# Variants of a nanobody against a bacterial DUF4258 domain-containing protein

The target is a bacterial DUF4258 domain-containing protein, represented by this sequence: MELPDQQAFIDRKARENIEHPDGTQMDGSRHAITEMIQDQLTRSEVETALADCEIIEDYPTTHRSLPDCLVLGRLPNTQPLHAVAAIDEARDRIFVVTIYRPSPKRWEHDWRTRKSLLS

The starting nanobody, numbered sequentially rather than by an antibody scheme, is: QVQLQESGGGLVQPGGSLRLSCAASGFTSNVPQMSWVRQAPGEGREWVSSIYPAINKIYYADSVKGRFTIARDNVKNTLYLLMDSLKSDDTAVYYCARYLSLTGVISWGQGTQVTVSS

Structure prediction before any mutation:
Amino acid sequence: MELPDQQAFIDRKARENIEHPDGTQMDGSRHAITEMIQDQLTRSEVETALADCEIIEDYPTTHRSLPDCLVLGRLPNTQPLHAVAAIDEARDRIFVVTIYRPSPKRWEHDWRTRKSLLS
Amino acid sequence: QVQLQESGGGLVQPGGSLRLSCAASGFTSNVPQMSWVRQAPGEGREWVSSIYPAINKIYYADSVKGRFTIARDNVKNTLYLLMDSLKSDDTAVYYCARYLSLTGVISWGQGTQVTVSS
């Protein structure tokens, strides 16, 4: 699945999930749920941010794993949100692997460009 | 380049009402998240409200919920903030903001002053 098709898949499933938030369109790992609770993010805010997000990094399949991508979305309060989303074509769903608020120490102010790791 | 221009601010008594407008100019094919943010003198910026037109979701800060209404006119490409039951704490410069997905940044307008004073 090429990057434009990956974006279209994520857009479709995340928007379907807004209408039918029962886990069949979008589901999350135990790790991602724990991160949401720790960051005081509601499920509704996260699902809304992901319904209008952009793939900023592509992590192609290396073996038998699902293809993952890093997406950038915006929370209702305009703060950035990053999520690693696995594309599960077989189950016709998105699986959210991890969610976090990007740090300005590691990301430029566009929240899509990684800062240099040079000393 | 998308440009945002706020208007409709002014001086109003407590309990009064105002309608702010945000005209977007330039080109756009999608209707992204748009927001209102305010800044009182000597304070940081405080988020007020957001709308996600593509999924019909609207969010308000707790401090304005029930008093403010965000709306968008898709034909005129204009964002509104209807403010009712205004309080002195609502005194601020109000900015409209738009997420620019291609660059990952938020574009801001110039702001419009709202002053609530008896």
């Amino acid at each position: 699945m090429e990057l434009p098709d990956q974006q279209a898949f994520i857009d479709r499933k995340a928007r379907e999930n807004i209408e039918h938030p029962d886990g069949t369109q979008m589901d999350g790992s135990r790790h991602a749920i724990t991160e949401m609770i720790q960051d005081q993010l509601t499920r509704s805010e996260v699902e809304t941010a992901l319904a209008d997000c952009e793939i900023i990094e592509d992590y192609p399949t290396t073996h038998r794993s699902l293809p993952d991508c890093l997406v950038l979305g915006r929370l209702p309060n305009t703060q950035p949100l990053h999520a690693v989303a696995a594309i599960d074509e077989a189950r016709d769903r998105i699986f959210v692997v991890t969610i976090y608020r990007p740090s300005p120490k590691r990301w430029e102010h566009d929240w899509r460009t990684r800062k240099s790791l040079l000393s | 380049q998308v440009q945002l221009q706020e208007s409709g601010g002014g001086l109003v008594q407590p309990g009064g009402s105002l309608r702010l407008s945000c005209a977007a100019s330039g080109f756009t094919s999608n209707v992204p998240q748009m927001s209102w943010v305010r800044q009182a003198p000597g304070e940081g910026r405080e988020w007020v409200s957001s709308i996600y037109p593509a999924i019909n979701k609207i969010y308000y800060a707790d401090s304005v919920k029930g008093r403010f209404t965000i709306a968008r006119d898709n034909v005129k490409n204009t964002l509104y903030l209807l403010m009712d039951s205004l309080k002195s704490d609502d005194t601020a410069v109000y900015y409209c903001a738009r997420y620019l997905s291609l660059t990952g940044v938020i574009s801001w307008g110039q702001g419009t002053q709202v002053t609530v004073s008896s």

All structures and effects on binding described here are computed, not measured.

## The CDR1 and CDR3 loops

The first mutant combines the nanobody swaps P32E, S101M and T103L, and ranks far below the starting design, which remains the baseline. Originally, P32 grazes target D52, T103 grazes target D110 and R112, and the S101 backbone hydrogen-bonds to R112. The mutant has no reliable binding pose. A glutamate near the acidic D52 may be repelled, but no single swap can be blamed.

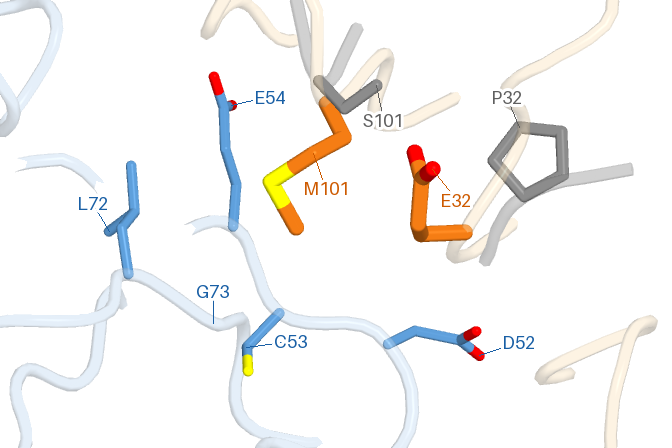
S101M and P32E near target D52, E54 and L72, with old side chains in gray, new ones in orange and target residues in blue. Each close-up shows one of several predicted models, with close polar atoms joined by dashes; the description keeps to bonds found in a majority of the models.

## CDR2 and its surroundings

With Y59W in CDR2, the modelled interaction is essentially unchanged, and the baseline stays. The tyrosine hydrogen-bonds to S44 and T48 on a target helix and rests against T48 and P76. Tryptophan gives up those bonds but lies across target S44, E45, T48 and P76, so broader packing may offset the loss.

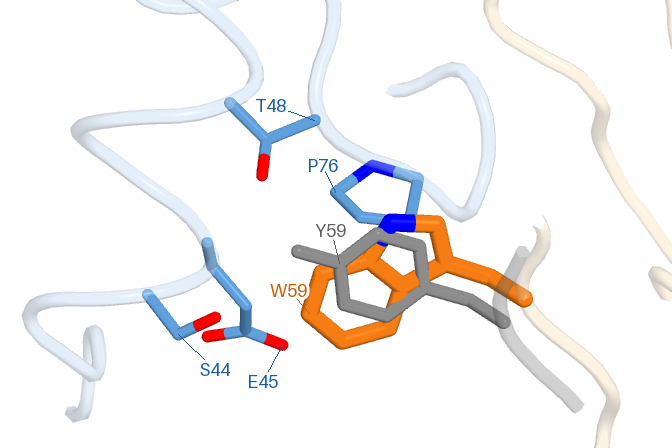
Y59W beside target S44, E45, T48 and P76.

Y59L, at the same position, is predicted to diminish binding greatly. The mutant cannot be placed on the target with confidence. Leucine offers neither the hydroxyl of tyrosine nor the broad face of tryptophan, which suggests that this site needs an aromatic ring and that hydrophobicity alone is insufficient.

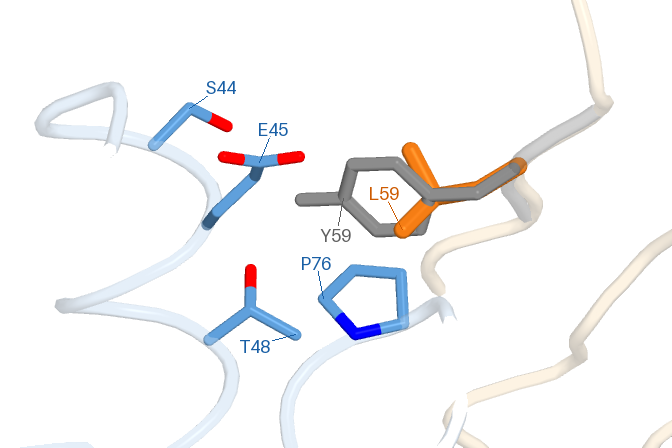
Y59L, laid onto the baseline pose, with target S44, E45, T48 and P76.

The CDR2 swap K57D weakens the modelled interaction. The lysine only brushes target I18 and T48, and the aspartate mutant has an uncertain pose. These slight contacts do not explain the cost of reversing the charge.

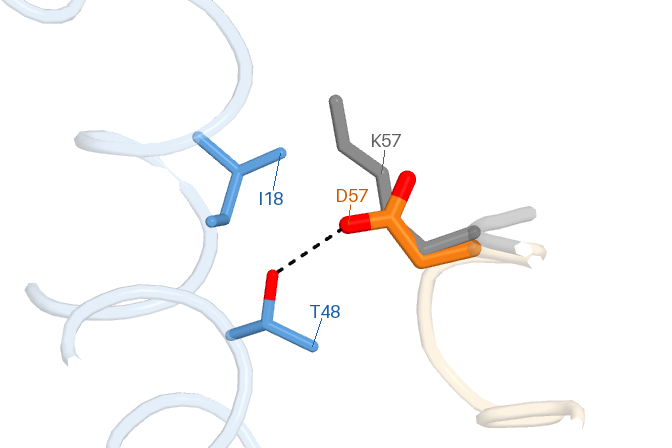
K57D near target I18 and T48.

S35N, in neighbouring CDR1, ranks below the baseline. Serine sits at the fringe of target P76 and T78, whereas asparagine yields no dependable pose. There may be too little room for the larger amide.

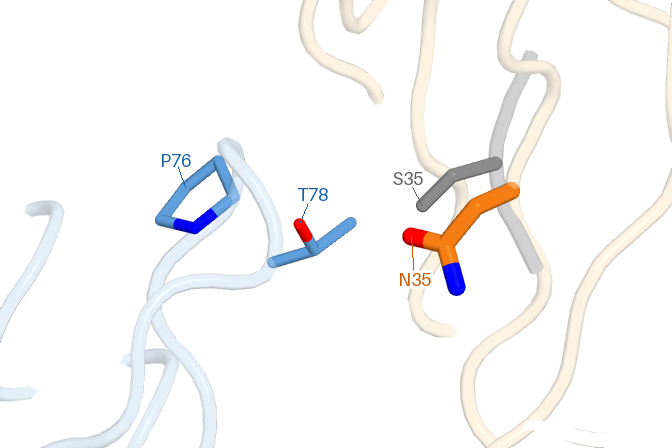
S35N near target P76 and T78.

When CDR2 takes the swap S50L, the modelled interface deteriorates sharply. The serine nestles against target P76 and hydrogen-bonds to its backbone, while the mutant's placement is unresolved. A leucine side chain cannot make that bond and probably crowds the proline.

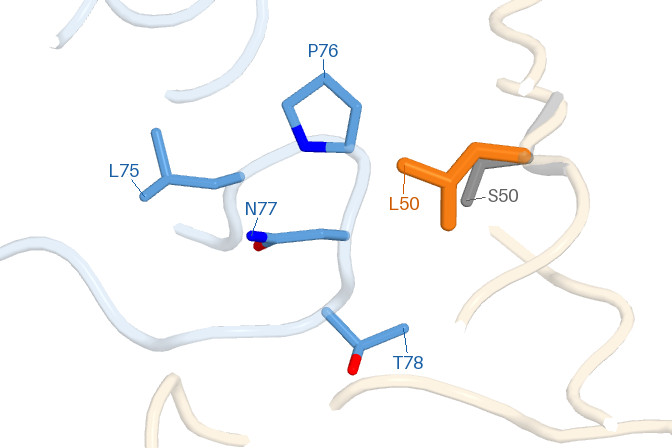
S50L, superimposed on the baseline pose, with target L75, P76, N77 and T78.

A54E, also in CDR2, is predicted to diminish binding. Alanine makes marginal contact with target R15, so a glutamate might seem a natural partner, yet no trustworthy pose emerges. Target D52 is also nearby, and its repulsion may outweigh any attraction to the arginine.

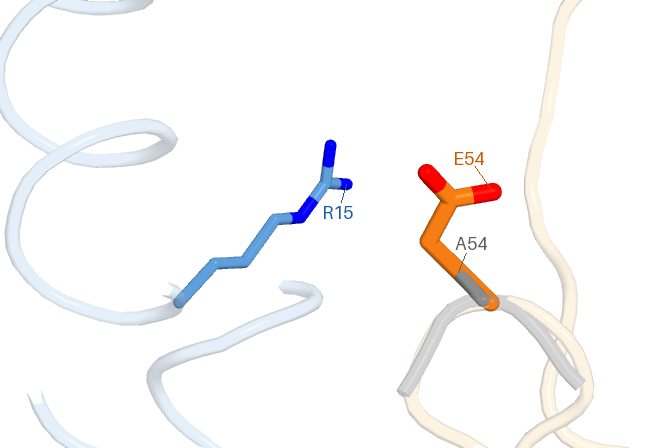
A54E beside target R15.

## Around the target strand at R74 and L75

Together, the CDR3 swaps T103F, V105S and I106L make the modelled interaction weaker. In the baseline, T103 skims target D110 and R112, V105 leans on target D110, and I106 lies against target R74 and T78. The mutant's contacts cannot be read reliably. Replacing these β-branched residues may alter the loop's shape, although their separate contributions are unknown.

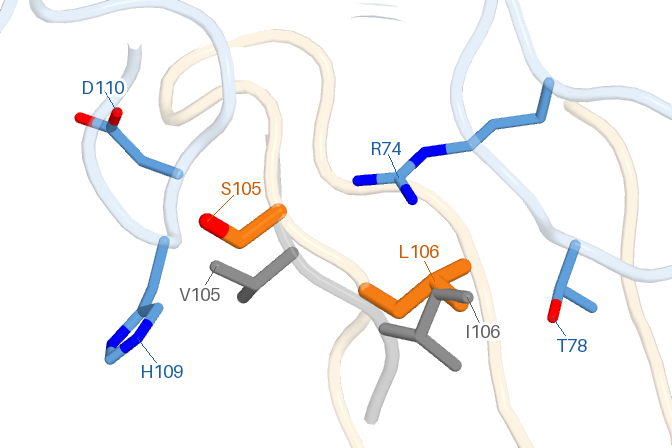
I106L and V105S near target R74, T78, H109 and D110.

The CDR2 mutant Y52E ranks far lower than the baseline. The tyrosine fits against target T48 and P76 and hydrogen-bonds to the backbone of R74 and L75, bridging helix and strand. With glutamate, the nanobody finds no convincing pose. Loss of the ring and a new negative charge near target D52 are both plausible causes.

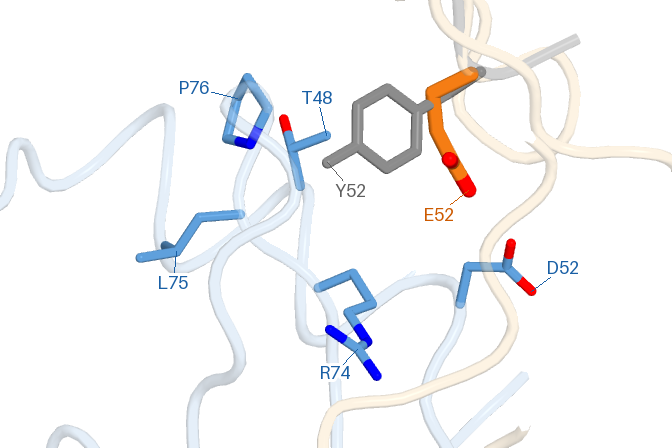
Y52E, laid onto the baseline pose, with target T48, D52, R74, L75 and P76.

The modelled interface deteriorates with Q33V in CDR1. Glutamine reaches the backbone of target L75 with a hydrogen bond, whereas the valine mutant cannot be positioned reliably. A short, nonpolar side chain cannot supply that bond, which probably accounts for the decline.

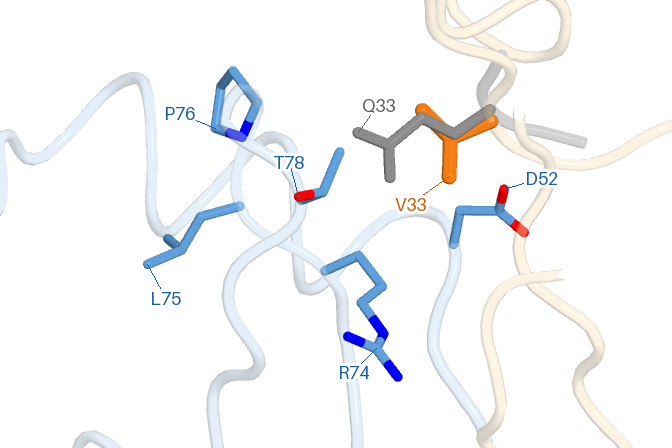
Q33V near target D52, R74, L75, P76 and T78.

Y99Q in CDR3 ranks about level with the baseline and is not carried forward. Glutamine rests against target R74 as tyrosine does, and the backbone of nanobody Q33 gains a hydrogen bond to target D52. The aromatic ring therefore seems dispensable here.

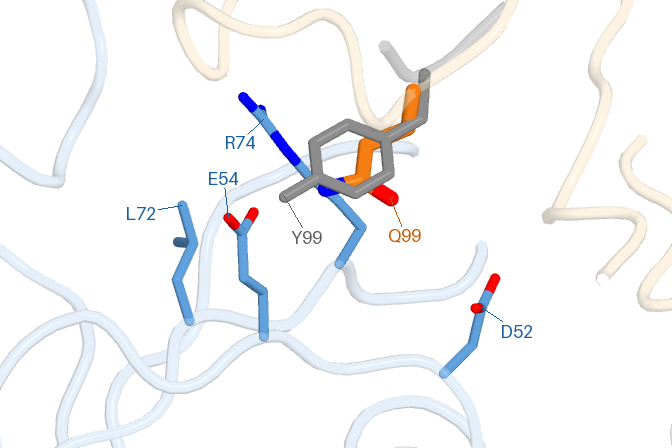
Y99Q near target D52, E54, L72 and R74.

## The acidic patch at target D52 and E54

A54R in CDR2 is predicted to boost binding greatly, and this mutant becomes the baseline. Where alanine merely grazes target R15, arginine lies along target D52 and forms a salt bridge with it. Nanobody Y59 also gains a hydrogen bond to the backbone of target S44. These gains apparently outweigh the nearby positive charge of R15. Read alongside A54E, the result suggests that D52 sets the charge preference at this position, even though alanine is too short to reach it.

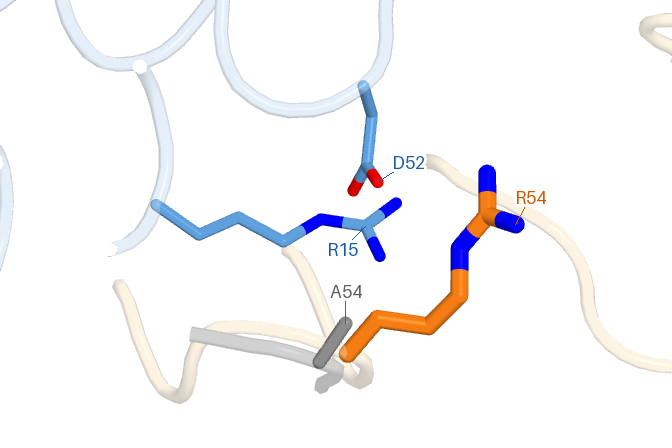
A54R with target R15 and D52.

Adding L102G in CDR3 strengthens the modelled interaction, and the swap joins A54R in the baseline. The L102 backbone bonds to target R112 in the starting design, but with A54R present the leucine only brushes target E54. Glycine makes a backbone hydrogen bond to E54, and nanobody Y99 gains a bond to the same residue. Removing the side chain plausibly lets the loop bend closer to the target strand.

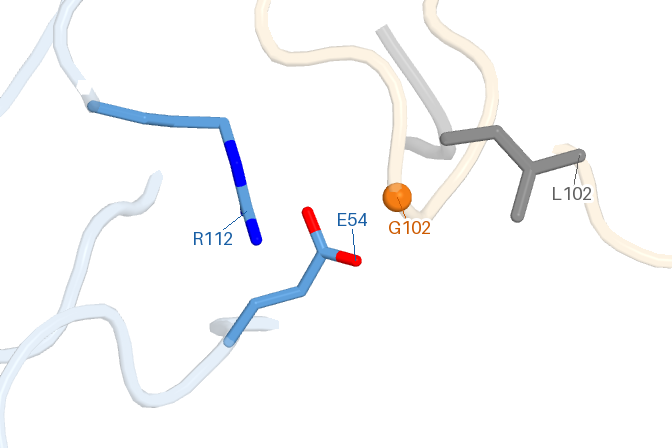
L102G near target E54 and R112.

The mutant combining P32H in CDR1 with Y99V and S101E in CDR3 ranks higher, so all three swaps enter the baseline. Proline simply rests on target D52, whereas histidine lies against both D52 and E54 and hydrogen-bonds to their side chains and to the D52 backbone. V99 keeps the contact with target R74 but loses the bond to E54, and E101 brings a like charge near E54, which serine only skimmed. Elsewhere, nanobody K57 settles against target I18, while I106 loosens from target R74. Histidine is the likeliest source of the gain, but no mutant isolates it.

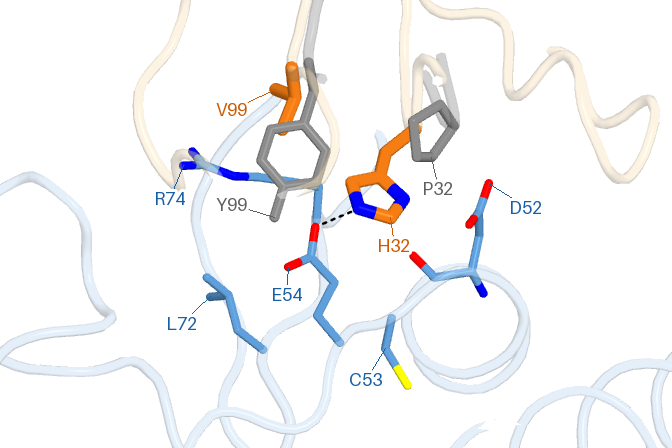
P32H and Y99V near target D52, E54, L72 and R74.

## CDR3 along target R74 and R112

G104V makes the modelled interaction much weaker and is not retained. The glycine backbone hydrogen-bonds to target R74. Valine presses against target L72 and R74 instead, but that bond disappears, as does the contact between nanobody V105 and target D110. The added side chain probably displaces the loop, costing more than the new packing returns.

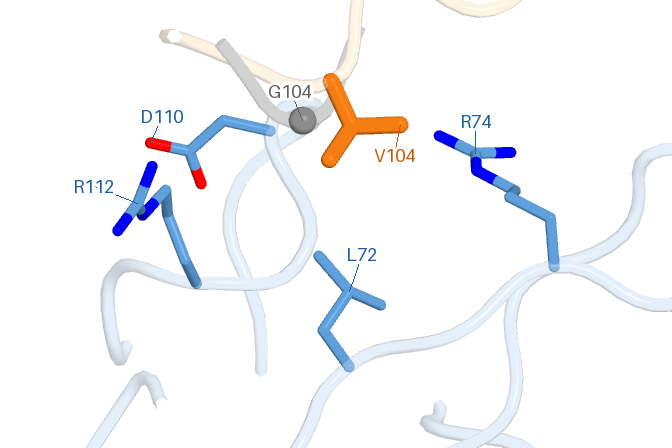
G104V near target L72, R74, D110 and R112.

Combining H32K in CDR1 with G102Y and I106H in CDR3 is predicted to diminish binding severely, leaving the baseline in place. Lysine still touches target D52 and E54 and bonds to the D52 backbone, but lacks histidine's hydrogen bonds to the acidic side chains. Y102 keeps the backbone bond to target E54 and adds another to R112. H106 rests on target T78, where isoleucine only grazed R74 and T78. Losing the histidine bonds may matter most, although the three effects cannot be separated.

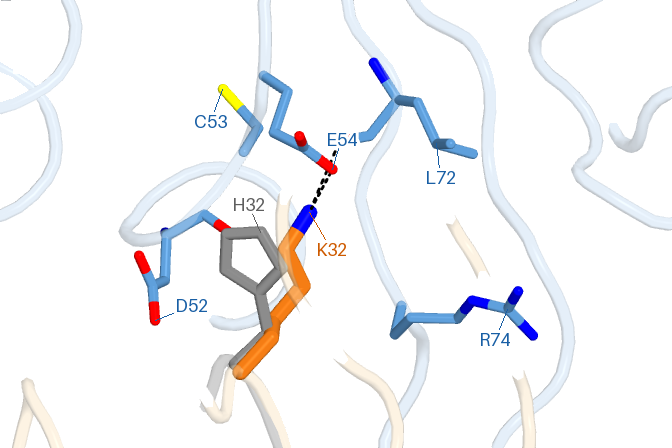
H32K near target D52, E54, L72 and R74.

## The interface as a whole

The best design overall carries P32H, A54R, Y99V, S101E and L102G. It ranks far above the start, and its interface is predicted with confidence.

Its sequence is: QVQLQESGGGLVQPGGSLRLSCAASGFTSNVHQMSWVRQAPGEGREWVSSIYPRINKIYYADSVKGRFTIARDNVKNTLYLLMDSLKSDDTAVYYCARVLEGTGVISWGQGTQVTVSS

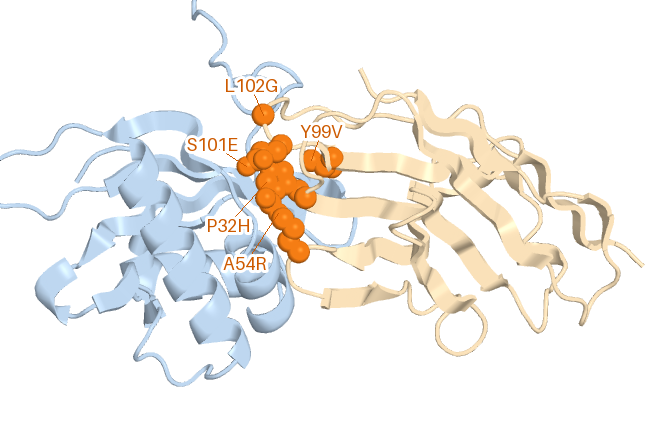
The final complex, with the target in pale blue, the nanobody in pale orange and side chains that differ from the start as orange spheres.

The predictions favor a binder that grips the target backbone from R74 to P76. This grip comes from a long polar side chain at Q33, a small hydroxyl-bearing one at S50, a tyrosine at position 52 and a glycine at 104, supported by the untested framework residue W47. Against the target helix at S44 and T48, nanobody position 59 does best with an aromatic ring, either tyrosine or tryptophan.

At the target's acidic D52 and E54, the predictions favor arginine at nanobody position 54 and glycine at 102. Histidine at 32 also appears well suited, though it is seen only alongside other swaps, and position 99 seems tolerant. The swaps to avoid in these models are acidic residues at nanobody positions 52, 54 and 57, larger side chains at 35, 50 and 104, and aliphatic replacements for Q33 or Y59.